# Tuning a minibinder against a winged helix protein

The starting design is a 64-residue minibinder that lays two helices against a winged helix DNA-binding domain-containing protein from Lachnospiraceae.

Target sequence: MEIHSIPEAFQTKLRLAILSSLLTGKKSFRELKEITSSTDGNLGAQIKKLDELGYVEIEKAFVNNKPQTTCDITAFGREQFKEYVEMLEKLLKPKN

Starting design: SPEARERERQRLLRELKSTVAKMRAKIKEIENAKSQANLKELVAELVELFDEAEKIVAKLEALN

Predicted structure:
């Protein structure tokens, strides 16, 4: 299997959807599930992986006396998202 | 033939350019999204644009 130049955090549709959803600000697990149309298990696994990679951070807190998990994209995650798009644009340039 | 391969490469590069331009526009729409329902639609569209871009890149790599 060939290694792609695409960073691991962008190699699945769900990871990409999670990161894209967070561009407007942090979101709860429920909000991310609705936006991404994912399942609890798959969403949880991908959020955990993005956290391990440093792309997102996870906060567990209480909102109105109910446990809530929220997720926010990190500065590193925002920069990597920008750099991925820039990498695609570099492929468009003629070689020197 | 080398000429056919180069023509296909150029066609794929034009397609990639169009897709990347759409991705940049969609990212701006996402950054300005006003509702969760709108955001859901925009995110789905951006994911499909990334998928298209990845397929084009894979085809470009296969021409090497």
């Amino acid at each position: 299997m060939e290694i792609h130049s695409i960073p691991e955090a962008f190699q699945t549709k769900l990871r990409l959807a999670i990161l894209s959803s967070l561009l407007t600000g942090k979101k709860s697990f429920r909000e991310l599930k609705e936006i991404t149309s994912s399942t609890d298990g798959n969403l949880g696994a991908q959020i955990k992986k993005l956290d391990e990679l440093g792309y997102v951070e996870i906060e567990k807190a209480f909102v109105n006396n109910k446990p809530q998990t929220t997720c926010d994209i990190t500065a590193f995650g925002r920069e990597q998202f920008k750099e991925y798009v820039e990498m695609l644009e570099k492929l468009l340039k003629p070689k020197n | 033939s080398p000429e056919a391969r180069e023509r296909e490469r150029q066609r794929l590069l034009r397609e990639l350019k169009s897709t990347v331009a759409k991705m940049r526009a969609k990212i701006k729409e996402i950054e300005n999204a006003k509702s969760q329902a709108n955001l859901k639609e925009l995110v789905a569209e951006l994911v499909e644009l990334f998928d298209e871009a990845e397929k084009i890149v894979a085809k470009l790599e296969a021409l090497n």

All structures and binding outcomes here are computed predictions, not laboratory measurements.

On the binder's first helix, Leu16, Val20, Met23 and Ile27 follow the target from Phe81 to Leu92, and Arg24 forms a salt bridge with target Glu89. On the second, Leu39, Val43, Val47 and Phe50 cover a surface including target Leu16, Ala17 and Ile35, while Glu48 pairs with target Lys13. Each mutant of the binder is compared with the parent sequence, the best design so far.

## Glu54 to Gln

Problem: Binder Glu54 touches target Ile6 and hydrogen-bonds to target Tyr84. What does a swap to Gln do?

Solution: It is predicted to improve binding and is carried forward. Gln keeps both contacts, so the likely benefit is losing a charge beside largely nonpolar side chains.

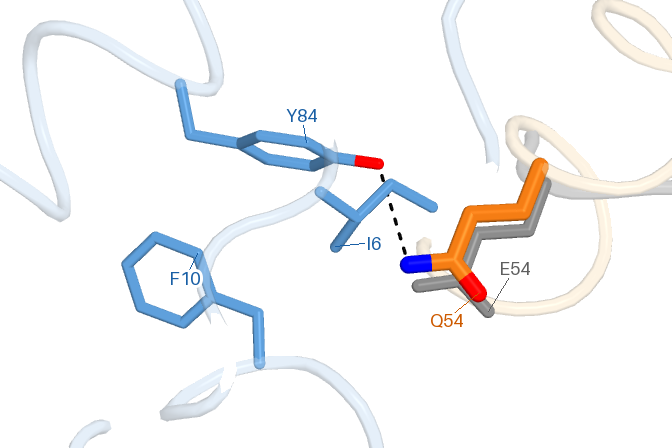
Glu54 to Gln, with the old side chain gray, the new one orange, and target Ile6, Phe10 and Tyr84 blue. Dashes in these pictures mark polar contacts in a single prediction; the text follows the consensus of the predictions, so the two can differ.

## Gln36 to Arg and Glu61 to Asp

Problem: Binder Gln36 contacts target Glu31 and Ile35, and binder Glu61 hydrogen-bonds to the target's Met1 backbone. How do Arg and Asp compare?

Solution: Predicted binding is about the same, and the parent sequence stays. Arg36 trades a backbone hydrogen bond for salt bridges with target Glu31 and Glu34, while Asp61 meets target Ile3. The exchanges may simply balance.

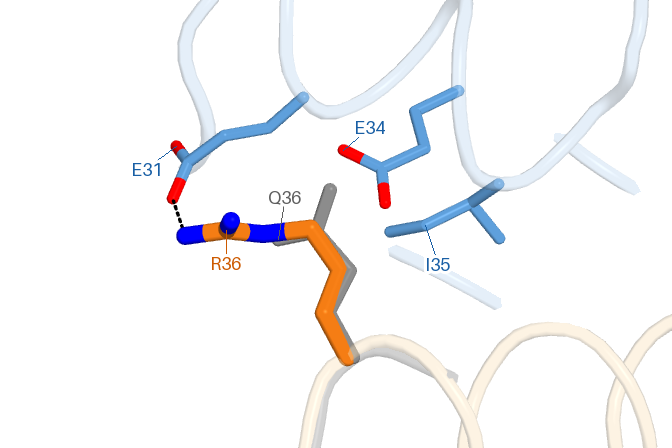
Gln36 to Arg beside target Glu31, Glu34 and Ile35.

## Val20 to Ile and Gln36 to Lys

Problem: Binder Val20 rests on target Leu88 and Glu89, and Gln36 on target Glu31 and Ile35. What if they become Ile and Lys?

Solution: The predicted effect is neutral, so neither is kept. Ile20 also reaches target Leu92, but Lys36 loses target Ile35 and the backbone bond to Glu31, perhaps offsetting that gain.

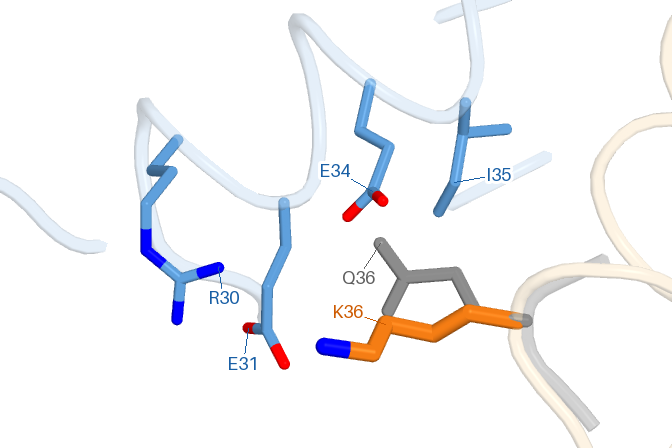
Gln36 to Lys near target Arg30, Glu31, Glu34 and Ile35.

## Glu61 to Asp

Problem: Binder Glu61 touches target Met1 and bonds to its backbone. Does shortening it to Asp matter on its own?

Solution: The swap is expected neither to help nor to hurt and is set aside. Asp only grazes target Met1 and His4, suggesting that the lost bond is worth little.

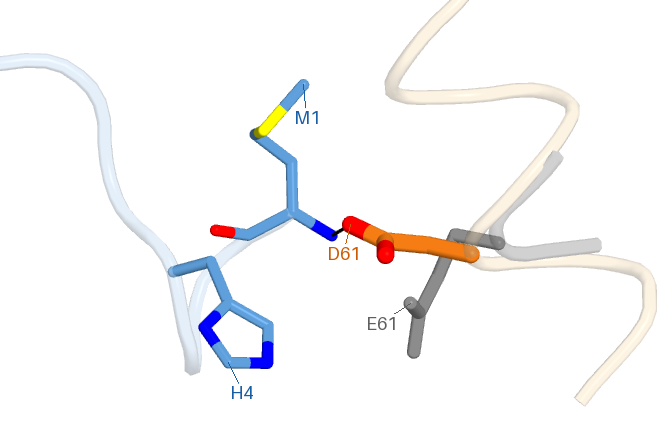
Glu61 to Asp with target Met1 and His4.

## Leu39 to Phe and Glu61 to Asp

Problem: Binder Leu39 touches target Ile35, and Glu61 holds target Met1. What happens with Phe and Asp in their places?

Solution: The pair is predicted to stabilize the complex, and both join the parent sequence. Phe39 spreads over target Ser21, Thr24, Lys27 and Ile35. Asp61 touches target Ile3 and hydrogen-bonds to target His4, and binder Lys40 gains a bond to the target's Glu34 backbone. Since Asp61 alone is neutral, the gain may come from the broader ring or from the combination.

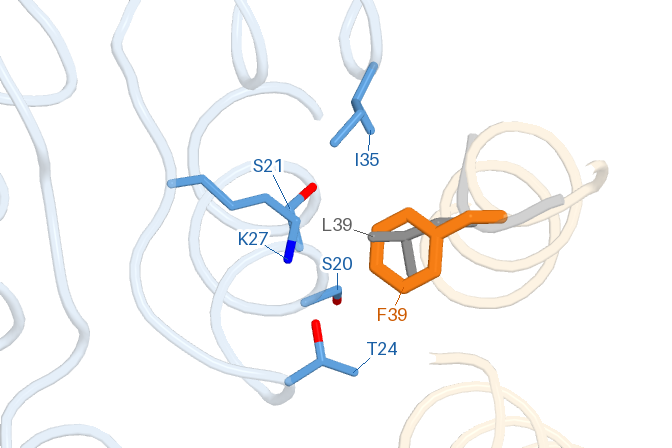
Leu39 to Phe among target Ser20, Ser21, Thr24, Lys27 and Ile35.

## Ile30 to Lys

Problem: In the parent sequence, binder Ile30 just brushes target Ser20 and Thr24. How does Lys fare here?

Solution: Predicted binding is weaker, so Ile stays. Lys contacts target Ser20 and hydrogen-bonds to its backbone, which does not explain the decline. Possibly the bond fails to repay the cost of drawing a charge out of water. Binder Ile27 also loses target Phe81.

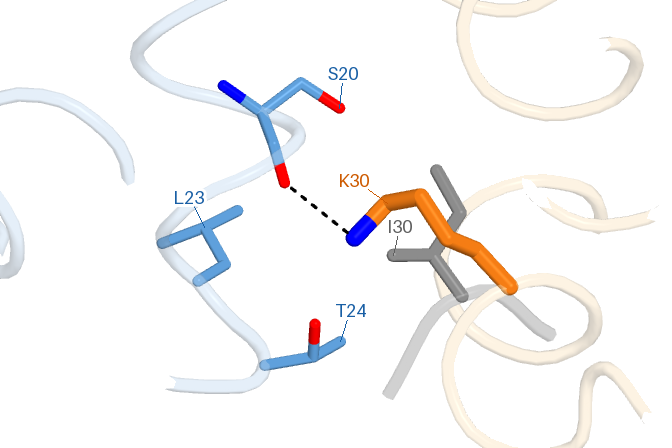
Ile30 to Lys beside target Ser20, Leu23 and Thr24.

## Met23 to Ile and Phe39 to Leu

Problem: Binder Met23 touches target Leu88, while Phe39 covers target Ser21, Thr24, Lys27 and Ile35. What follows from swapping in Ile and Leu?

Solution: Little change is predicted, and the parent sequence stands. Ile23 meets target Val85 instead, and Leu39 keeps only target Ile35. Binder Gln36 regains target Glu31 and Ile35, which may compensate for the missing ring.

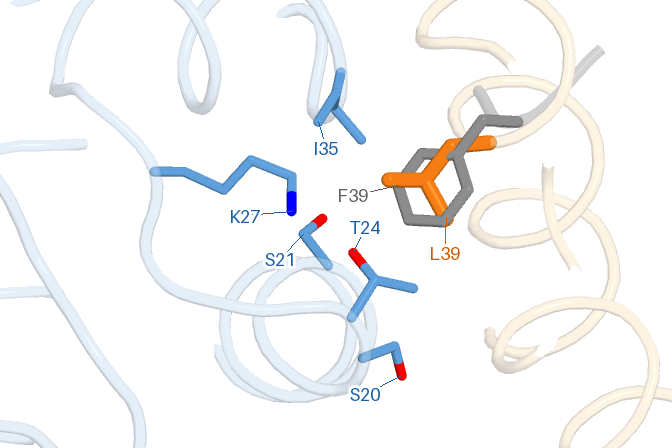
Phe39 to Leu with target Ser20, Ser21, Thr24, Lys27 and Ile35.

## Val20 to Leu and Phe50 to Ile

Problem: Binder Val20 contacts target Leu88 and Glu89, and Phe50 lies against target Leu16, Phe81 and Tyr84. What do a larger Leu20 and a smaller Ile50 do?

Solution: Predicted binding is stronger, and both are carried forward. Leu20 adds target Leu92, Ile50 retains only target Leu16, and binder Met23 leaves target Leu88. Redistributing nonpolar bulk may seat the helices better, though this mutant cannot separate the two swaps.

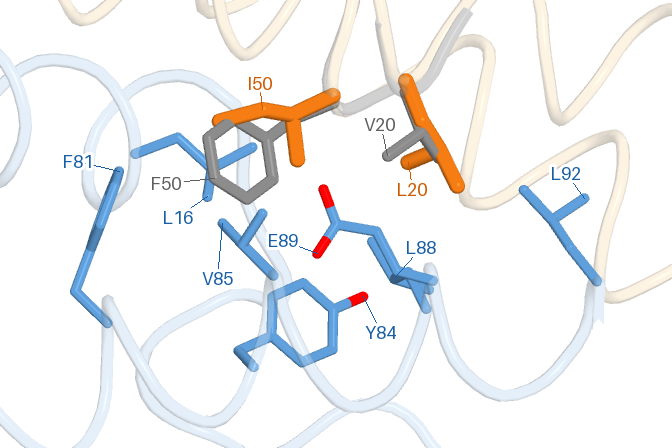
Phe50 to Ile and Val20 to Leu against target Leu16, Phe81, Tyr84, Leu88, Glu89 and Leu92.

## Leu16 to Val and Val57 to Asn

Problem: Binder Leu16 sits on target Leu91 and Leu92, and Val57 on target His4 and Leu91. How does a mutant with Val16 and Asn57 compare?

Solution: It is predicted to impair binding and is dropped. Val16 hardly reaches the two leucines, and Asn57 puts a polar amide against target Ile3 and Leu91. Either could be a poor match for this greasy patch.

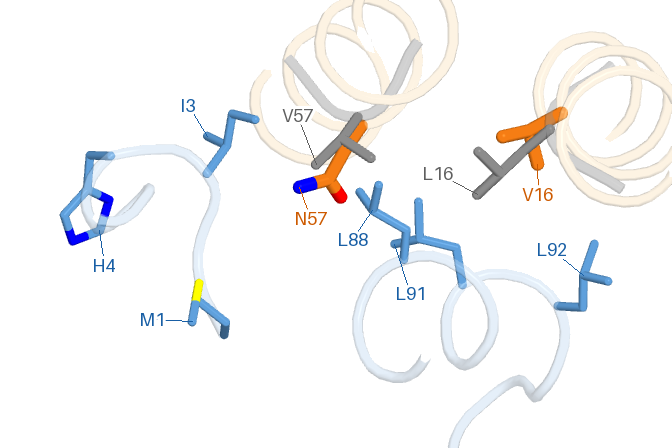
Val57 to Asn and Leu16 to Val near target Ile3, His4, Leu91 and Leu92.

## Leu20 to Val and Gln54 to Glu

Problem: Binder Leu20 touches target Leu88, Glu89 and Leu92. Gln54 contacts target Ile6 and now hydrogen-bonds to the target's Phe10 backbone as well as Tyr84. What if they revert to Val and Glu?

Solution: The predicted effect is strongly negative, so the parent sequence stays. Val20 loses target Leu92. Glu54 keeps target Ile6 and Tyr84 but loses the Phe10 bond. Given the earlier single swap, position 54 is the likelier cause: a carboxylate brings back the charge and, unlike an amide, cannot donate a hydrogen bond.

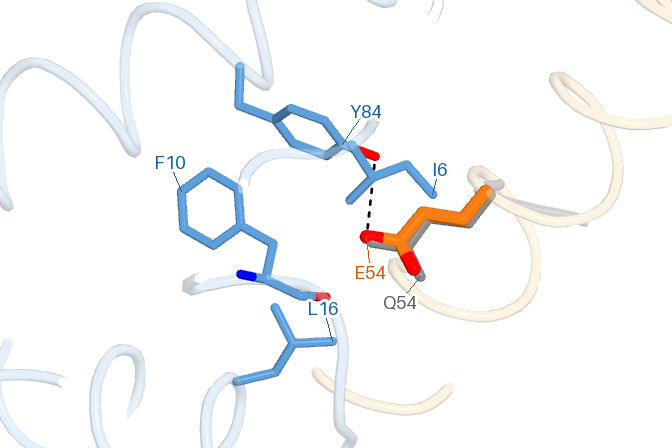
Gln54 to Glu among target Ile6, Phe10, Leu16 and Tyr84.

## Phe39 to Leu and Asn64 to Gln

Problem: Binder Phe39 spans target Ser21, Thr24, Lys27 and Ile35, and Asn64 touches target Met1. What is expected of Leu and Gln?

Solution: Predicted binding holds steady, and neither is adopted. Leu39 retains just target Ile35, while Gln64 adds a backbone hydrogen bond to target Glu2. Binder Gln36 again picks up target Glu31 and Ile35, possibly making up for the ring.

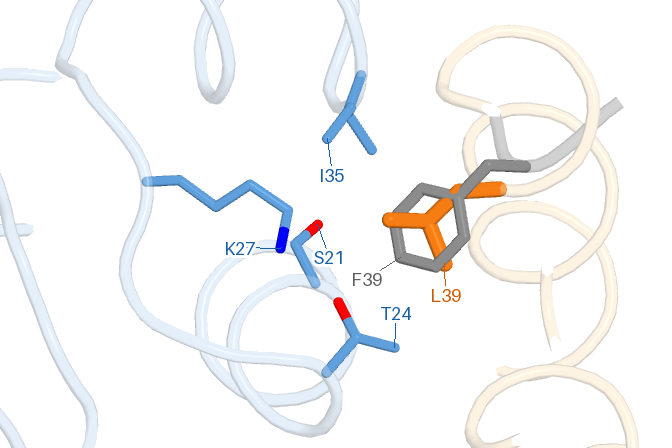
Phe39 to Leu beside target Ser21, Thr24, Lys27 and Ile35.

## Leu20 to Val and Asn64 to Gln

Problem: Binder Leu20 meets target Leu88, Glu89 and Leu92, and Asn64 meets target Met1. How does Val20 fare alongside Gln64?

Solution: No real change is predicted, and the parent sequence remains. Val20 gives up target Leu92, and Gln64 bonds to the target's Glu2 backbone. That Val is tolerated here suggests positions 50 and 54 matter more in the earlier pairs involving Leu20.

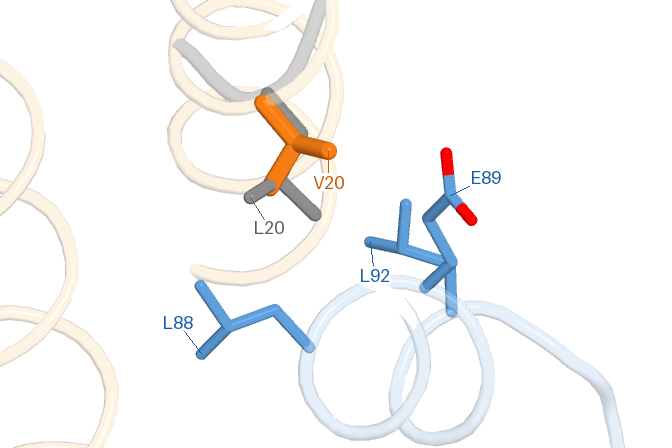
Leu20 to Val against target Leu88, Glu89 and Leu92.

## Asp51 to Gln and Asn64 to Leu

Problem: Binder Asp51 leans on target Lys13, and Asn64 on target Met1. What do Gln and Leu change?

Solution: The complex is predicted to be about as stable, and the swaps are left behind. Gln51 touches target Lys13 and Leu16, while Leu64 finds no lasting partner. Neither the charge at 51 nor the terminal contact seems essential.

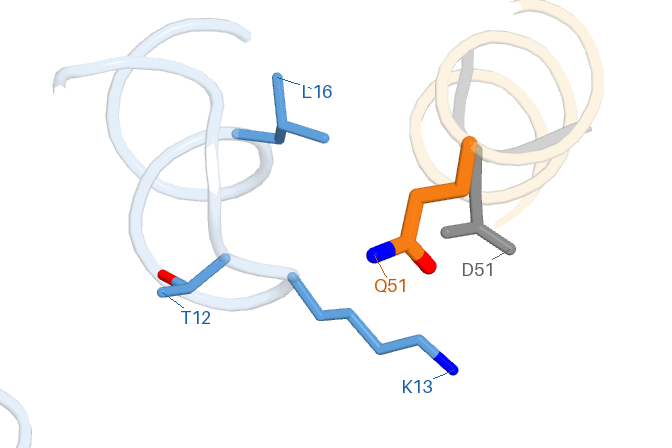
Asp51 to Gln near target Thr12, Lys13 and Leu16.

## Glu15 to Met and Phe39 to Leu

Problem: Binder Glu15 has no regular partner on the target, whereas Phe39 touches target Ser21, Thr24, Lys27 and Ile35. What if they become Met and Leu?

Solution: Predicted binding is essentially unchanged, as is the parent sequence. Met15 forms no persistent contact either. Leu39 keeps target Ile35, and binder Gln36 returns to target Glu31 and Ile35, so this region appears to allow two comparable arrangements.

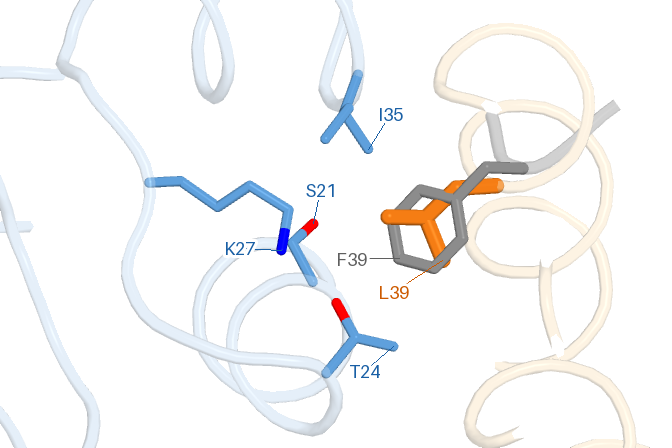
Phe39 to Leu near target Ser21, Thr24, Lys27 and Ile35.

## Val47 to Gln

Problem: Binder Val47 sits against target Lys13, Leu16 and Ala17. What does Gln do there?

Solution: It is predicted to destabilize the complex severely, so Val stays. Gln only skims those residues, binder Glu48 loses its salt bridge to target Lys13, and binder Gln54 its bond to target Phe10. A longer, polar side chain probably fits this close nonpolar site badly and unsettles its neighbors.

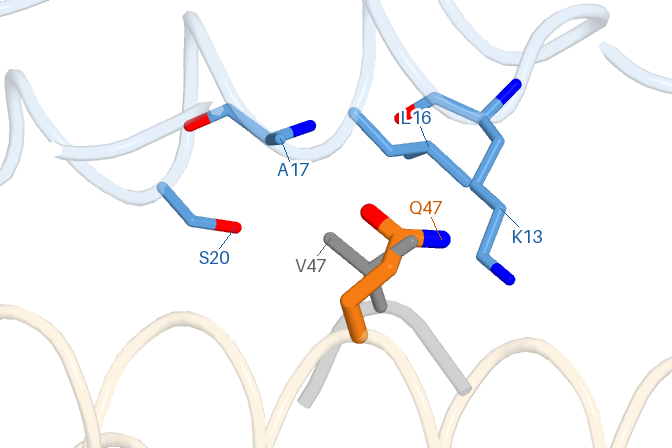
Val47 to Gln with target Lys13, Leu16, Ala17 and Ser20.

## Lys17 to Arg and Asn64 to Val

Problem: Binder Lys17 touches target Leu92, and Asn64 touches target Met1. How do Arg and Val compare?

Solution: The predicted effect is negligible, and neither is kept. Arg17 still rests on target Leu92, probably much as Lys does. Val64 has no consistent contact, again suggesting that the chain's end contributes little.

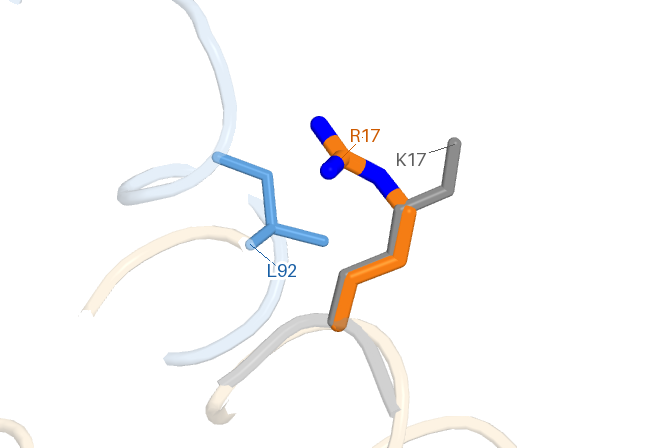
Lys17 to Arg beside target Leu92.

## Lys40 to Glu and Ile50 to Leu

Problem: Binder Lys40 touches target Ile35 and hydrogen-bonds to the target's Ser37 and Glu34 backbone, while Ile50 contacts target Leu16. What follows with Glu40 and Leu50?

Solution: The pair is expected to hurt binding and is discarded. Glu40 loses both hydrogen bonds and sits near the negative charge of target Glu34, while Leu50 adds target Phe81. Repulsion is a plausible cause, but the new shape at 50 may share the blame.

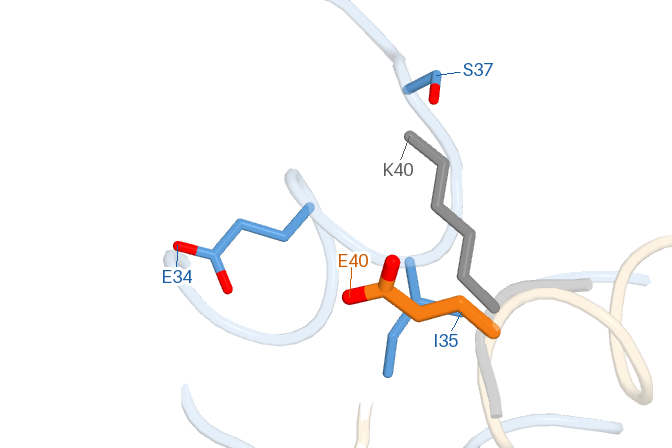
Lys40 to Glu near target Glu34, Ile35 and Ser37.

## What this target wants from a binder

The best design carries Leu20, Phe39, Ile50, Gln54 and Asp61, and its predicted binding is much stronger than the starting design's, with a confidently modelled interface.

Final design: SPEARERERQRLLRELKSTLAKMRAKIKEIENAKSQANFKELVAELVELIDEAQKIVAKLDALN

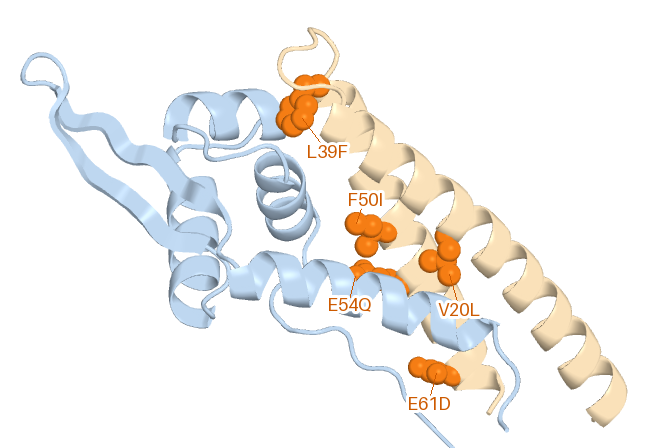
The final complex, with the target pale blue, the binder pale orange and side chains that differ from the start as orange spheres.

The predictions most clearly favor a compact nonpolar side chain at binder position 47, against target Leu16 and Ala17, and a neutral amide at 54, between target Ile6, Phe10 and Tyr84. Paired swaps give less certain support for binder Ile50, for Leu16 and Val57 around target Leu91, and for Lys40 near target Glu34. Binder Arg24 and Glu48 retain their salt bridges, though neither is tested directly.

Binder position 20 appears to accept Val, Ile or Leu, and 39 either Leu or Phe, while 36 and 64 also tolerate change. The predictions argue against Gln47, Glu54 and Lys30 in the binder and, more tentatively, against Val16, Asn57 and Glu40. Throughout, they favor a match in shape and polarity over simply adding contacts.